# Mutating a minibinder against an SCP-2 family protein

The target is an SCP-2 sterol transfer family protein from Larsenimonas.

Target sequence: MKLRFVLWMLGQLLKRAWRRQPEFRDAVAEKGPLHFGIGLEDLSVARHYHLHADGVEAGEGLPISTQLELRFRDADAAVAFLKRPSPRHFREALMSHRLRVVGDVARLDTLQALLRYLRR

Starting binder: SKKSLLEILKIFSIAAALAYAAAKEFIKRYKKEKGDDDDDDDEELEKAPKKKGEKGIDEIYEALGLEEEYYDDEEDELTDEEYERLKEILSNA

This is the structural model for those sequences.
């Protein structure tokens, strides 16, 4: 499973949530806009996501307008996490520098609050 | 706080798990639709997902059935050391 597929699918799940859940649309309008991204440190694989009152947009790369980014050191670090995601593996990746958070960390609460809707 | 940070880690992990499972299910269905005799490589699969319609994604999500507490580990807690290290890491973001 390549990181590119997983990041593309995350975008599709966010678009589905916006399309199907009025409560998600309300939450984005209230707490957003939110522009975040995920990718590799060398940017060879990266996607950005923009959650705003008019919808959800996603694309390749990490533009300067992103407020918050999650960057994996390399593809091996990304695959290792994605195979078994958990709070423990997440913090281990952070503490070992296999995963880095870049940007406005206050937006992490907003991102978490919006990502909850993917469970529905 | 420790609890707030752990919740962030939990929700991000659940979102990652959902994206991975959905991508895996999508690839499985794409290979079935194109026939089992073709030995598609990862490069062709990377091109195919970009054209999938909205109904395909809805069907995949519904097939996963991941609305239960997928990674609810009530025994997981941050130690004081982990919390202080994570605060330091995040303060340098």
């Amino acid at each position: 499973m390549k990181l590119r597929f997983v990041l593309w699918m995350l975008g599709q799940l966010l678009k589905r949530a916006w399309r199907r859940q009025p409560e998600f649309r309300d939450a984005v309008a209230e707490k957003g806009p939110l522009h975040f991204g995920i990718g590799l440190e060398d940017l060879s694989v990266a996607r950005h996501y923009h959650l705003h009152a008019d919808g959800v947009e996603a694309g390749e790369g990490l533009p300067i307008s992103t407020q918050l980014e999650l960057r994996f050191r390399d593809a091996d670090a990304a695959v290792a996490f994605l195979k078994r995601p958990s709070p423990r593996h997440f913090r281990e990746a952070l503490m070992s520098h296999r995963l880095r958070v870049v940007g406005d960390v206050a937006r992490l609460d907003t991102l978490q609050a919006l990502l909850r809707y993917l469970r529905r | 706080s420790k609890k707030s940070l752990l919740e962030i880690l939990k929700i991000f992990s659940i979102a990652a798990a959902l994206a991975y499972a959905a991508a895996k299910e999508f690839i499985k269905r794409y290979k079935k639709e194109k026939g089992d005799d073709d030995d598609d490589d990862d490069e062709e699969l990377e091109k195919a997902p970009k054209k999938k319609g909205e109904k395909g994604i809805d069907e995949i999500y519904e097939a996963l059935g991941l609305e239960e507490e997928y990674y609810d580990d009530e025994e997981d807690e941050l130690t004081d050391e982990e919390y202080e290290r994570l605060k330091e890491i995040l303060s340098n973001a």

All structures and outcomes here are a model's predictions, and none comes from an experiment.

1. Once the binder has S to A at position 4, D to K at position 42 and D to E at position 58, predicted affinity is much lower. D42 rests against target K2, while K42 finds no lasting partner, perhaps because like charges repel. A4 gives up a faint contact with target D109, and E58 keeps a salt bridge to target R16 while trading R19 for R20. No one mutation can be blamed, and the start remains the working design.

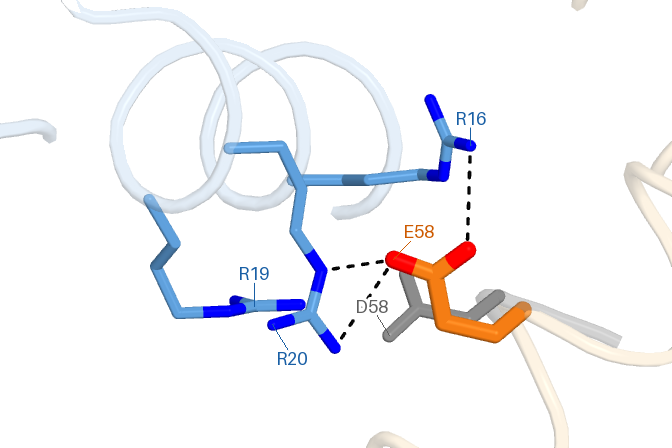
D to E at position 58 with target R16, R19 and R20; the old side chain is gray, the new one orange and the target's residues blue. Each close-up shows one of several predicted models, with close polar atoms joined by dashes; the text goes by what most predictions agree on, which may be fewer bonds.

2. Our model suggests that I to N at position 8 has little effect on recognition of the target. On helix 1, I8 lies against target L108 and Q112. The amide of N8 leaves L108 but hydrogen bonds to target D109 and Q112, which may repay the lost hydrophobic contact. I8 stays.

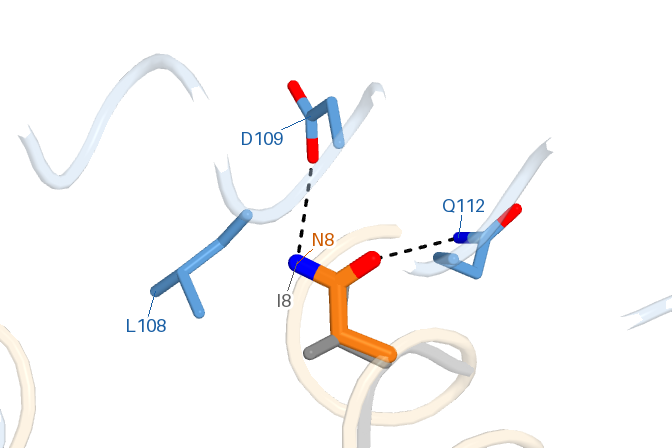
I to N at position 8, with target L108, D109 and Q112.

3. For A to F at position 19, I to L at position 27 and E to Y at position 46, the model predicts severely impaired binding. It cannot place this mutant reliably, so the new contacts are unknown. Originally, A19 meets target L10, I27 meets target M1 and F5, and E46 pairs with target R4. A phenyl ring may not fit where alanine sat, but that is a guess. All three are dropped.

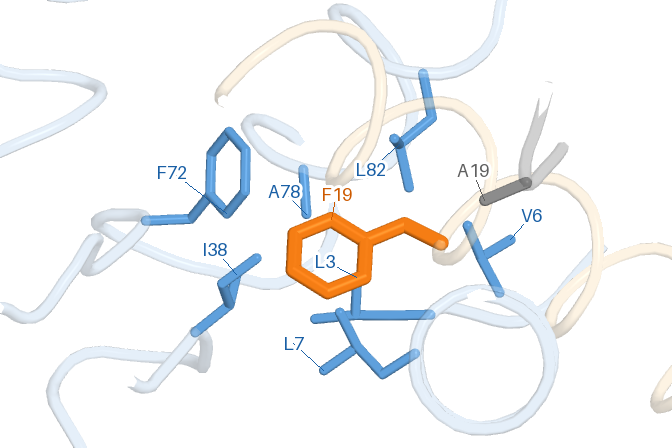
A to F at position 19, with the mutant laid onto the earlier design's pose near target L3, V6, L7 and L82.

4. F to L at position 12 seems inconsequential for predicted binding. The F12 ring reaches from helix 1 to target L70, F90, L108, L111, Q112 and L115. Leucine keeps only F90 and L111, so a smaller hydrophobic side chain appears to be enough here. The working design retains F12.

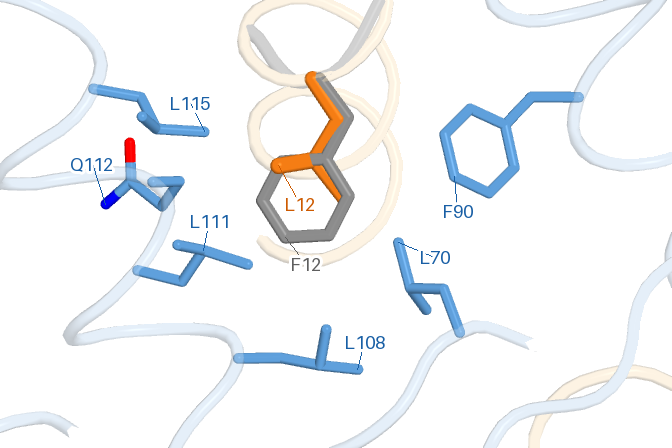
F to L at position 12, with target L70, F90, L108, L111, Q112 and L115.

5. Computed binding after L to I at position 6 is weaker. L6 only grazes target P87 and R91, and I6 makes no persistent contact. Elsewhere, binder L9 loses target R91 and binder D76 loses its salt bridge to target R88. Isoleucine branches closer to the backbone and may disturb how helix 1 sits, though so light a contact explains little by itself. L6 stays.

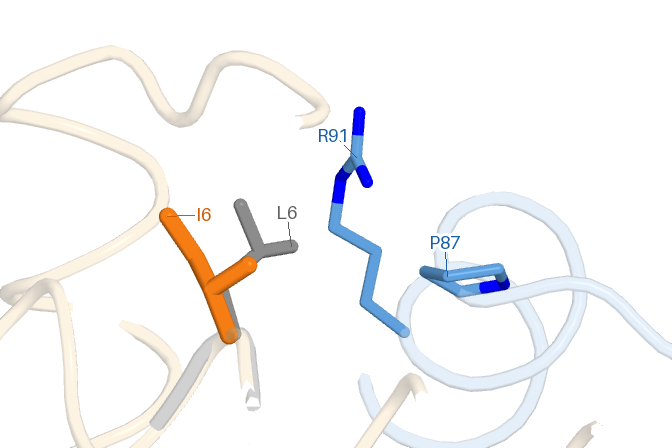
L to I at position 6, with target P87 and R91.

6. Introduced into this binder, P to L at position 49 is a predicted improvement. P49, in helix 2, touches target F5 and W8, while L49 touches just W8, so the gain does not come from extra contacts. Leucine may steady the helix by restoring the backbone hydrogen bond that proline cannot donate, while giving the tryptophan a hydrophobic partner. This mutant becomes the working design.

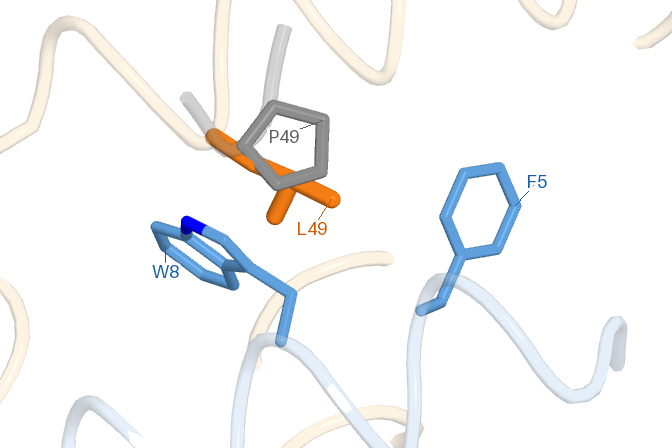
P to L at position 49, with target F5 and W8.

7. With E to I at position 7, Y to F at position 20 and E to R at position 46 in the sequence, expected affinity is lower. I7 cannot form the salt bridge that E7 makes with target R116. F20 keeps target M1 and L82 but swaps V6 for K83, and position 46 shifts from target F5 to W8. Removing two acids and adding an arginine plausibly suits this arginine-rich surface poorly, though the effects cannot be separated. None is kept.

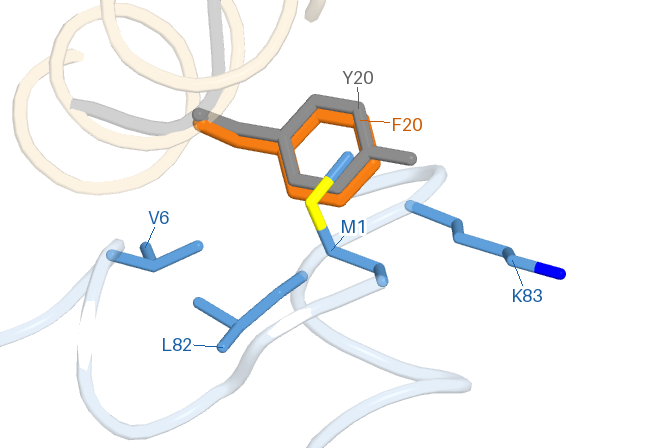
Y to F at position 20, with target M1, V6, L82 and K83.

8. Our model suggests that S to Y at position 13, L to I at position 49 and Y to W at position 61 together greatly hinder recognition. Y13 adds contact with target P87 but loses the serine's hydrogen bond to the backbone of target S86. W61 keeps a hydrogen bond to the backbone of target R120 but loses the one to L118, and I49 touches target F5 as well as W8. The larger rings may crowd sites suited to the original residues. The working design is unchanged.

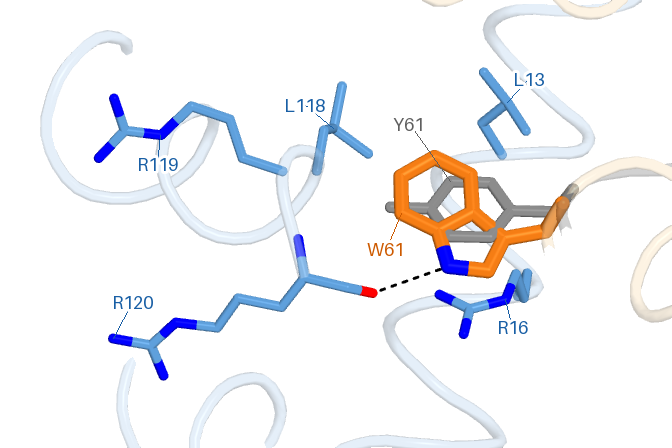
Y to W at position 61, with target L13, R16, L118, R119 and R120.

9. Model output for D to V at position 40, E to D at position 54 and L to E at position 66 shows improved binding. D40 has no regular partner, whereas V40 hydrogen bonds to target K2 through its backbone, perhaps because the loop settles differently. On helix 3, the shorter D54 preserves the salt bridge to target R19. E66 gives up a slight touch on target R119, though its charge may suit the basic surroundings. The credit cannot be divided, and all three enter the working design.

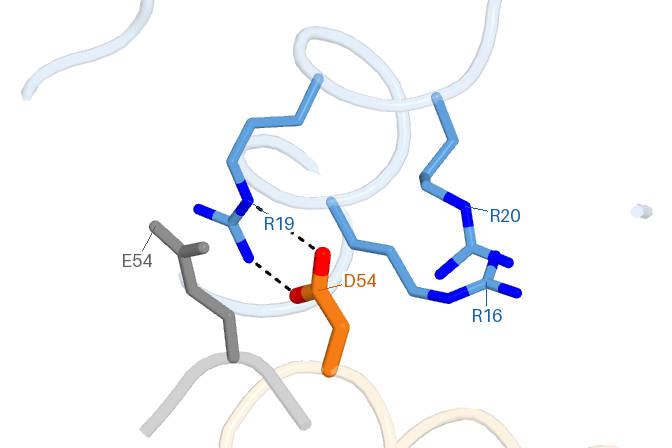
E to D at position 54, with target R16, R19 and R20.

10. Placed in the working design, A to G at position 15, D to Y at position 42 and R to S at position 85 seem highly unfavorable to modelled binding. G15 loses alanine's contact with target L115, and glycine tends to loosen a helix. Y42 replaces a salt bridge to target K2 with a hydrogen bond to its backbone. S85 leaves target M95 and hydrogen bonds to R91 instead. Any of these could contribute, and none is carried forward.

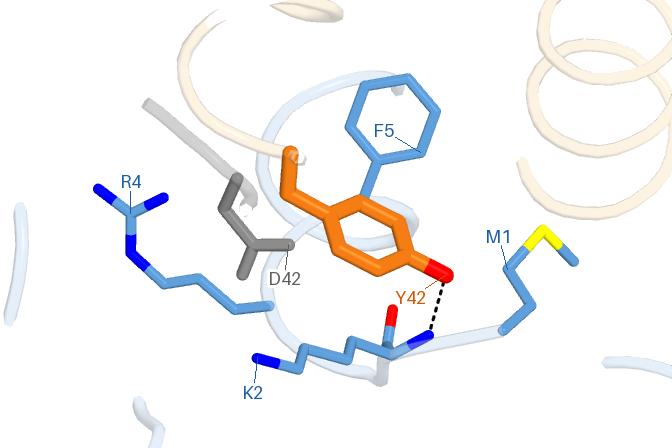
D to Y at position 42, with target M1, K2, R4 and F5.

11. Predicted binding after E to P at position 7, I to K at position 11 and A to V at position 17 is weaker. P7 loses the salt bridge to target R116 and may distort helix 1. I11 nestles against target Q112, L115 and R116, but the charged K11 only brushes Q112 and P87. V17 gains contact with target K83 and sits more firmly against P85. Neighboring contacts change too, suggesting that the helix has shifted. The mutant is set aside.

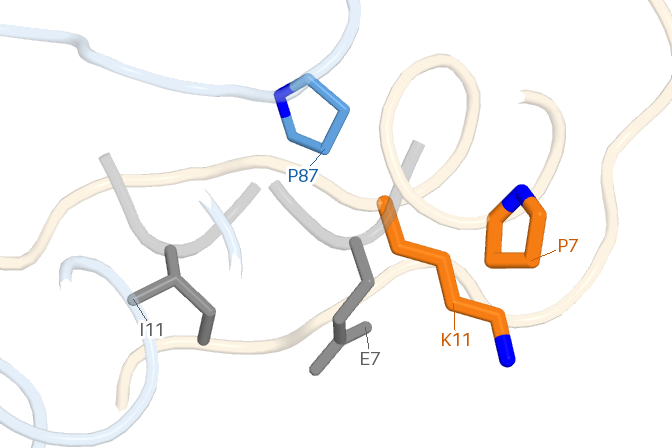
I to K at position 11 and E to P at position 7, with the old binder laid onto the new pose near target P87.

12. Introduced into this binder, K to D at position 50 is neutral for predicted binding. Both side chains lie against target W8 from helix 2, and neither forms a salt bridge with the target, which may be why reversing the charge matters so little. K50 stays.

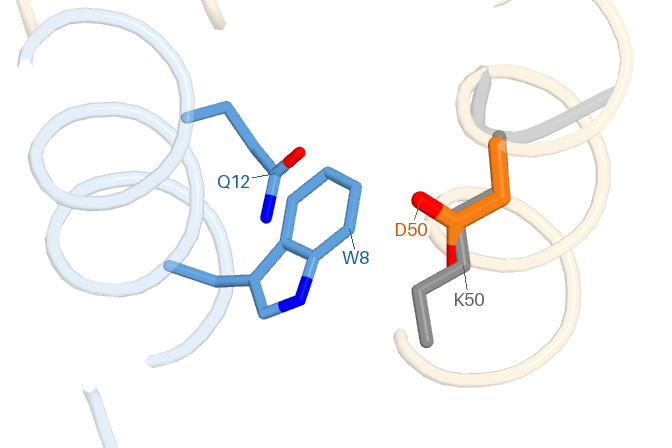
K to D at position 50, with target W8 and Q12.

13. Once I to T at position 11 is in the sequence, computed affinity is essentially unchanged. Threonine is branched like isoleucine, keeps the contacts with target Q112, L115 and R116, and adds a hydrogen bond to Q112. Meanwhile, binder E7 loses its salt bridge to target R116, and binder Y61 its hydrogen bond to the backbone of target L118. Gains and losses may cancel, and I11 is retained.

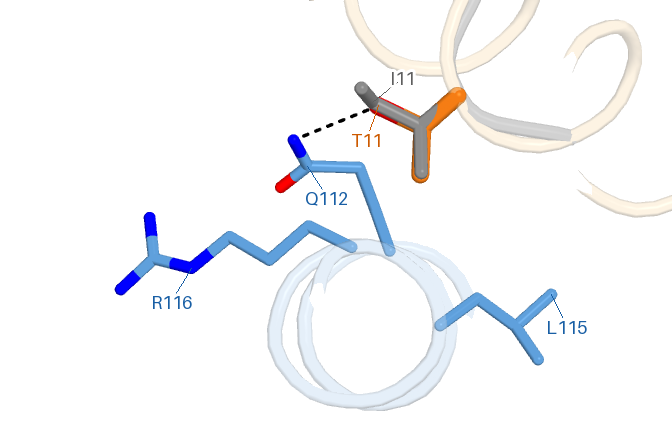
I to T at position 11, with target Q112, L115 and R116.

14. Our model suggests that D to E at position 39, E to R at position 66 and Y to Q at position 70 leave recognition much as it is. All three lie in loops. E39 maintains the salt bridge to target K2, position 66 has no stable partner with either charge, and Q70 loses only a glancing contact with target P85. This hints that the charge of E66 contributes little. The working design stands.

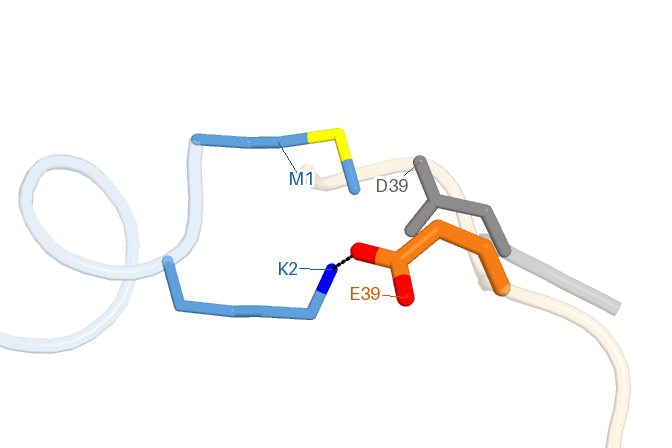
D to E at position 39, with target M1 and K2.

15. For F to L at position 12, now in the updated working design, the model predicts about the same binding. Here F12 touches target L70, F90 and L115, while L12 touches target F90, L111 and Q112. As in mutant 4, a hydrophobic side chain against F90 is preserved, and the ring seems dispensable. F12 again stays.

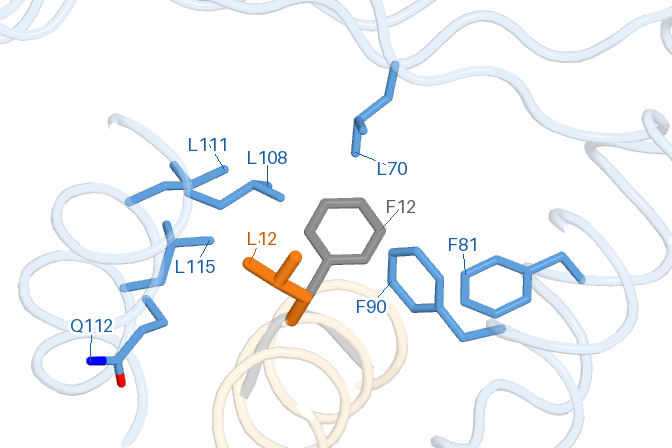
F to L at position 12, with target L70, F90, L111, Q112 and L115.

16. It seems that L to N at position 49 is unfavorable to predicted binding. L49 now lies against target W8 and M9. Asparagine keeps W8 and hydrogen bonds to target Q12 but loses M9, and binder V40 loses its backbone bond to target K2. Asparagine is more polar and a poorer helix former than leucine, which fits the reasoning for mutant 6. L49 is kept.

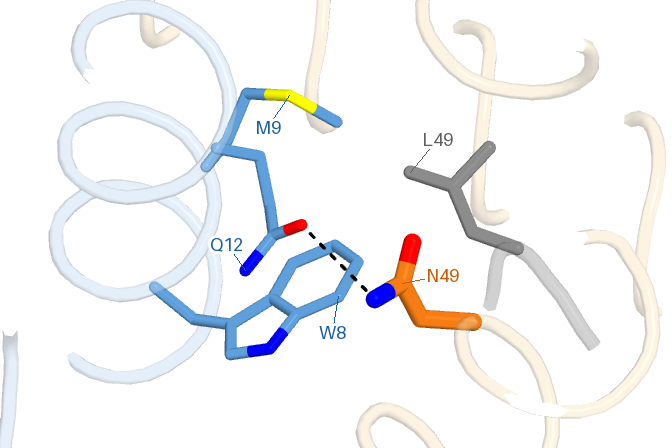
L to N at position 49, with target W8, M9 and Q12.

17. Modelled binding after F to Y at position 26 is about the same. Either ring rests against target F5 from helix 1, and the added hydroxyl finds no hydrogen bond partner on the target. The mutation is not adopted.

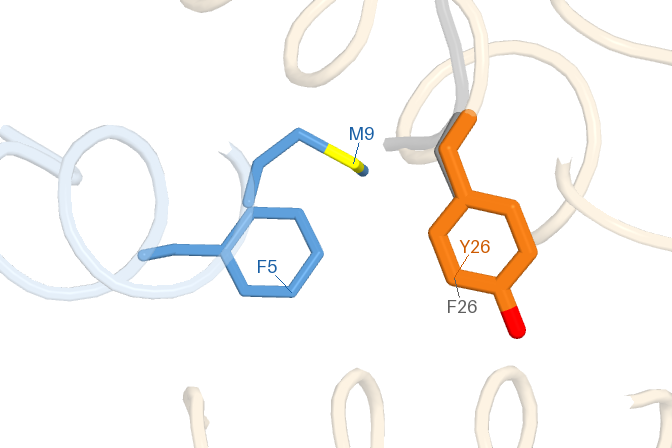
F to Y at position 26, with target F5 and M9.

The best design overall is mutant 9, which carries P to L at position 49, D to V at position 40, E to D at position 54 and L to E at position 66. It is predicted to bind better than the start, and the model is confident in its interface.

Final binder: SKKSLLEILKIFSIAAALAYAAAKEFIKRYKKEKGDDDDVDDEELEKALKKKGDKGIDEIYEALGEEEEYYDDEEDELTDEEYERLKEILSNA

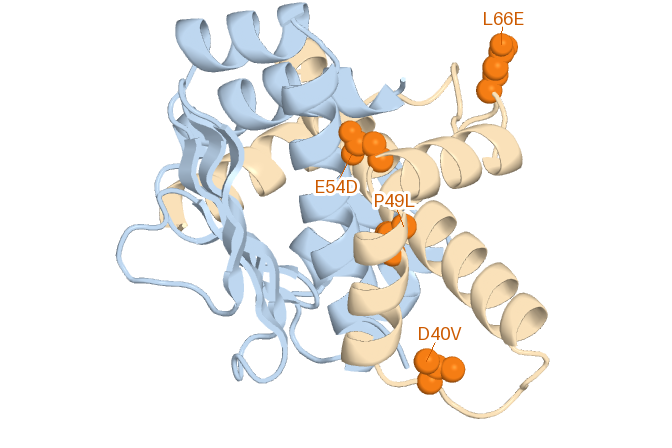
The whole final complex, with the target pale blue, the binder pale orange and the side chains that differ from the start as orange spheres.

The predictions favor a largely hydrophobic face on binder helix 1: L9 and F or L at position 12 against target F90, I or T at position 11 against target L115, and F or Y at position 26 against target F5. Position 8 accepts I or N. The clearest single gain is leucine at position 49, beside target W8 and M9. On helix 4, binder L86, I89 and L90 cover target L94, M95, V101, V105 and L108, although these positions are untested.

Around these patches, the modelled interface pairs acids with the target's basic residues: binder D39 and D42 with K2, D54 and D58 with R19, R16 and R20, and D76 and E82 with R88 and R91. Charge seems to matter little at positions 50 and 66.

The predictions argue against isoleucine at position 6 and proline or asparagine at position 49. More tentatively, since the evidence comes from combined mutations, they discourage bulky rings at the small positions 13 and 19, tryptophan at 61, lysine at 11, proline or glycine within helix 1, and removing the acids at 7, 42 and 46.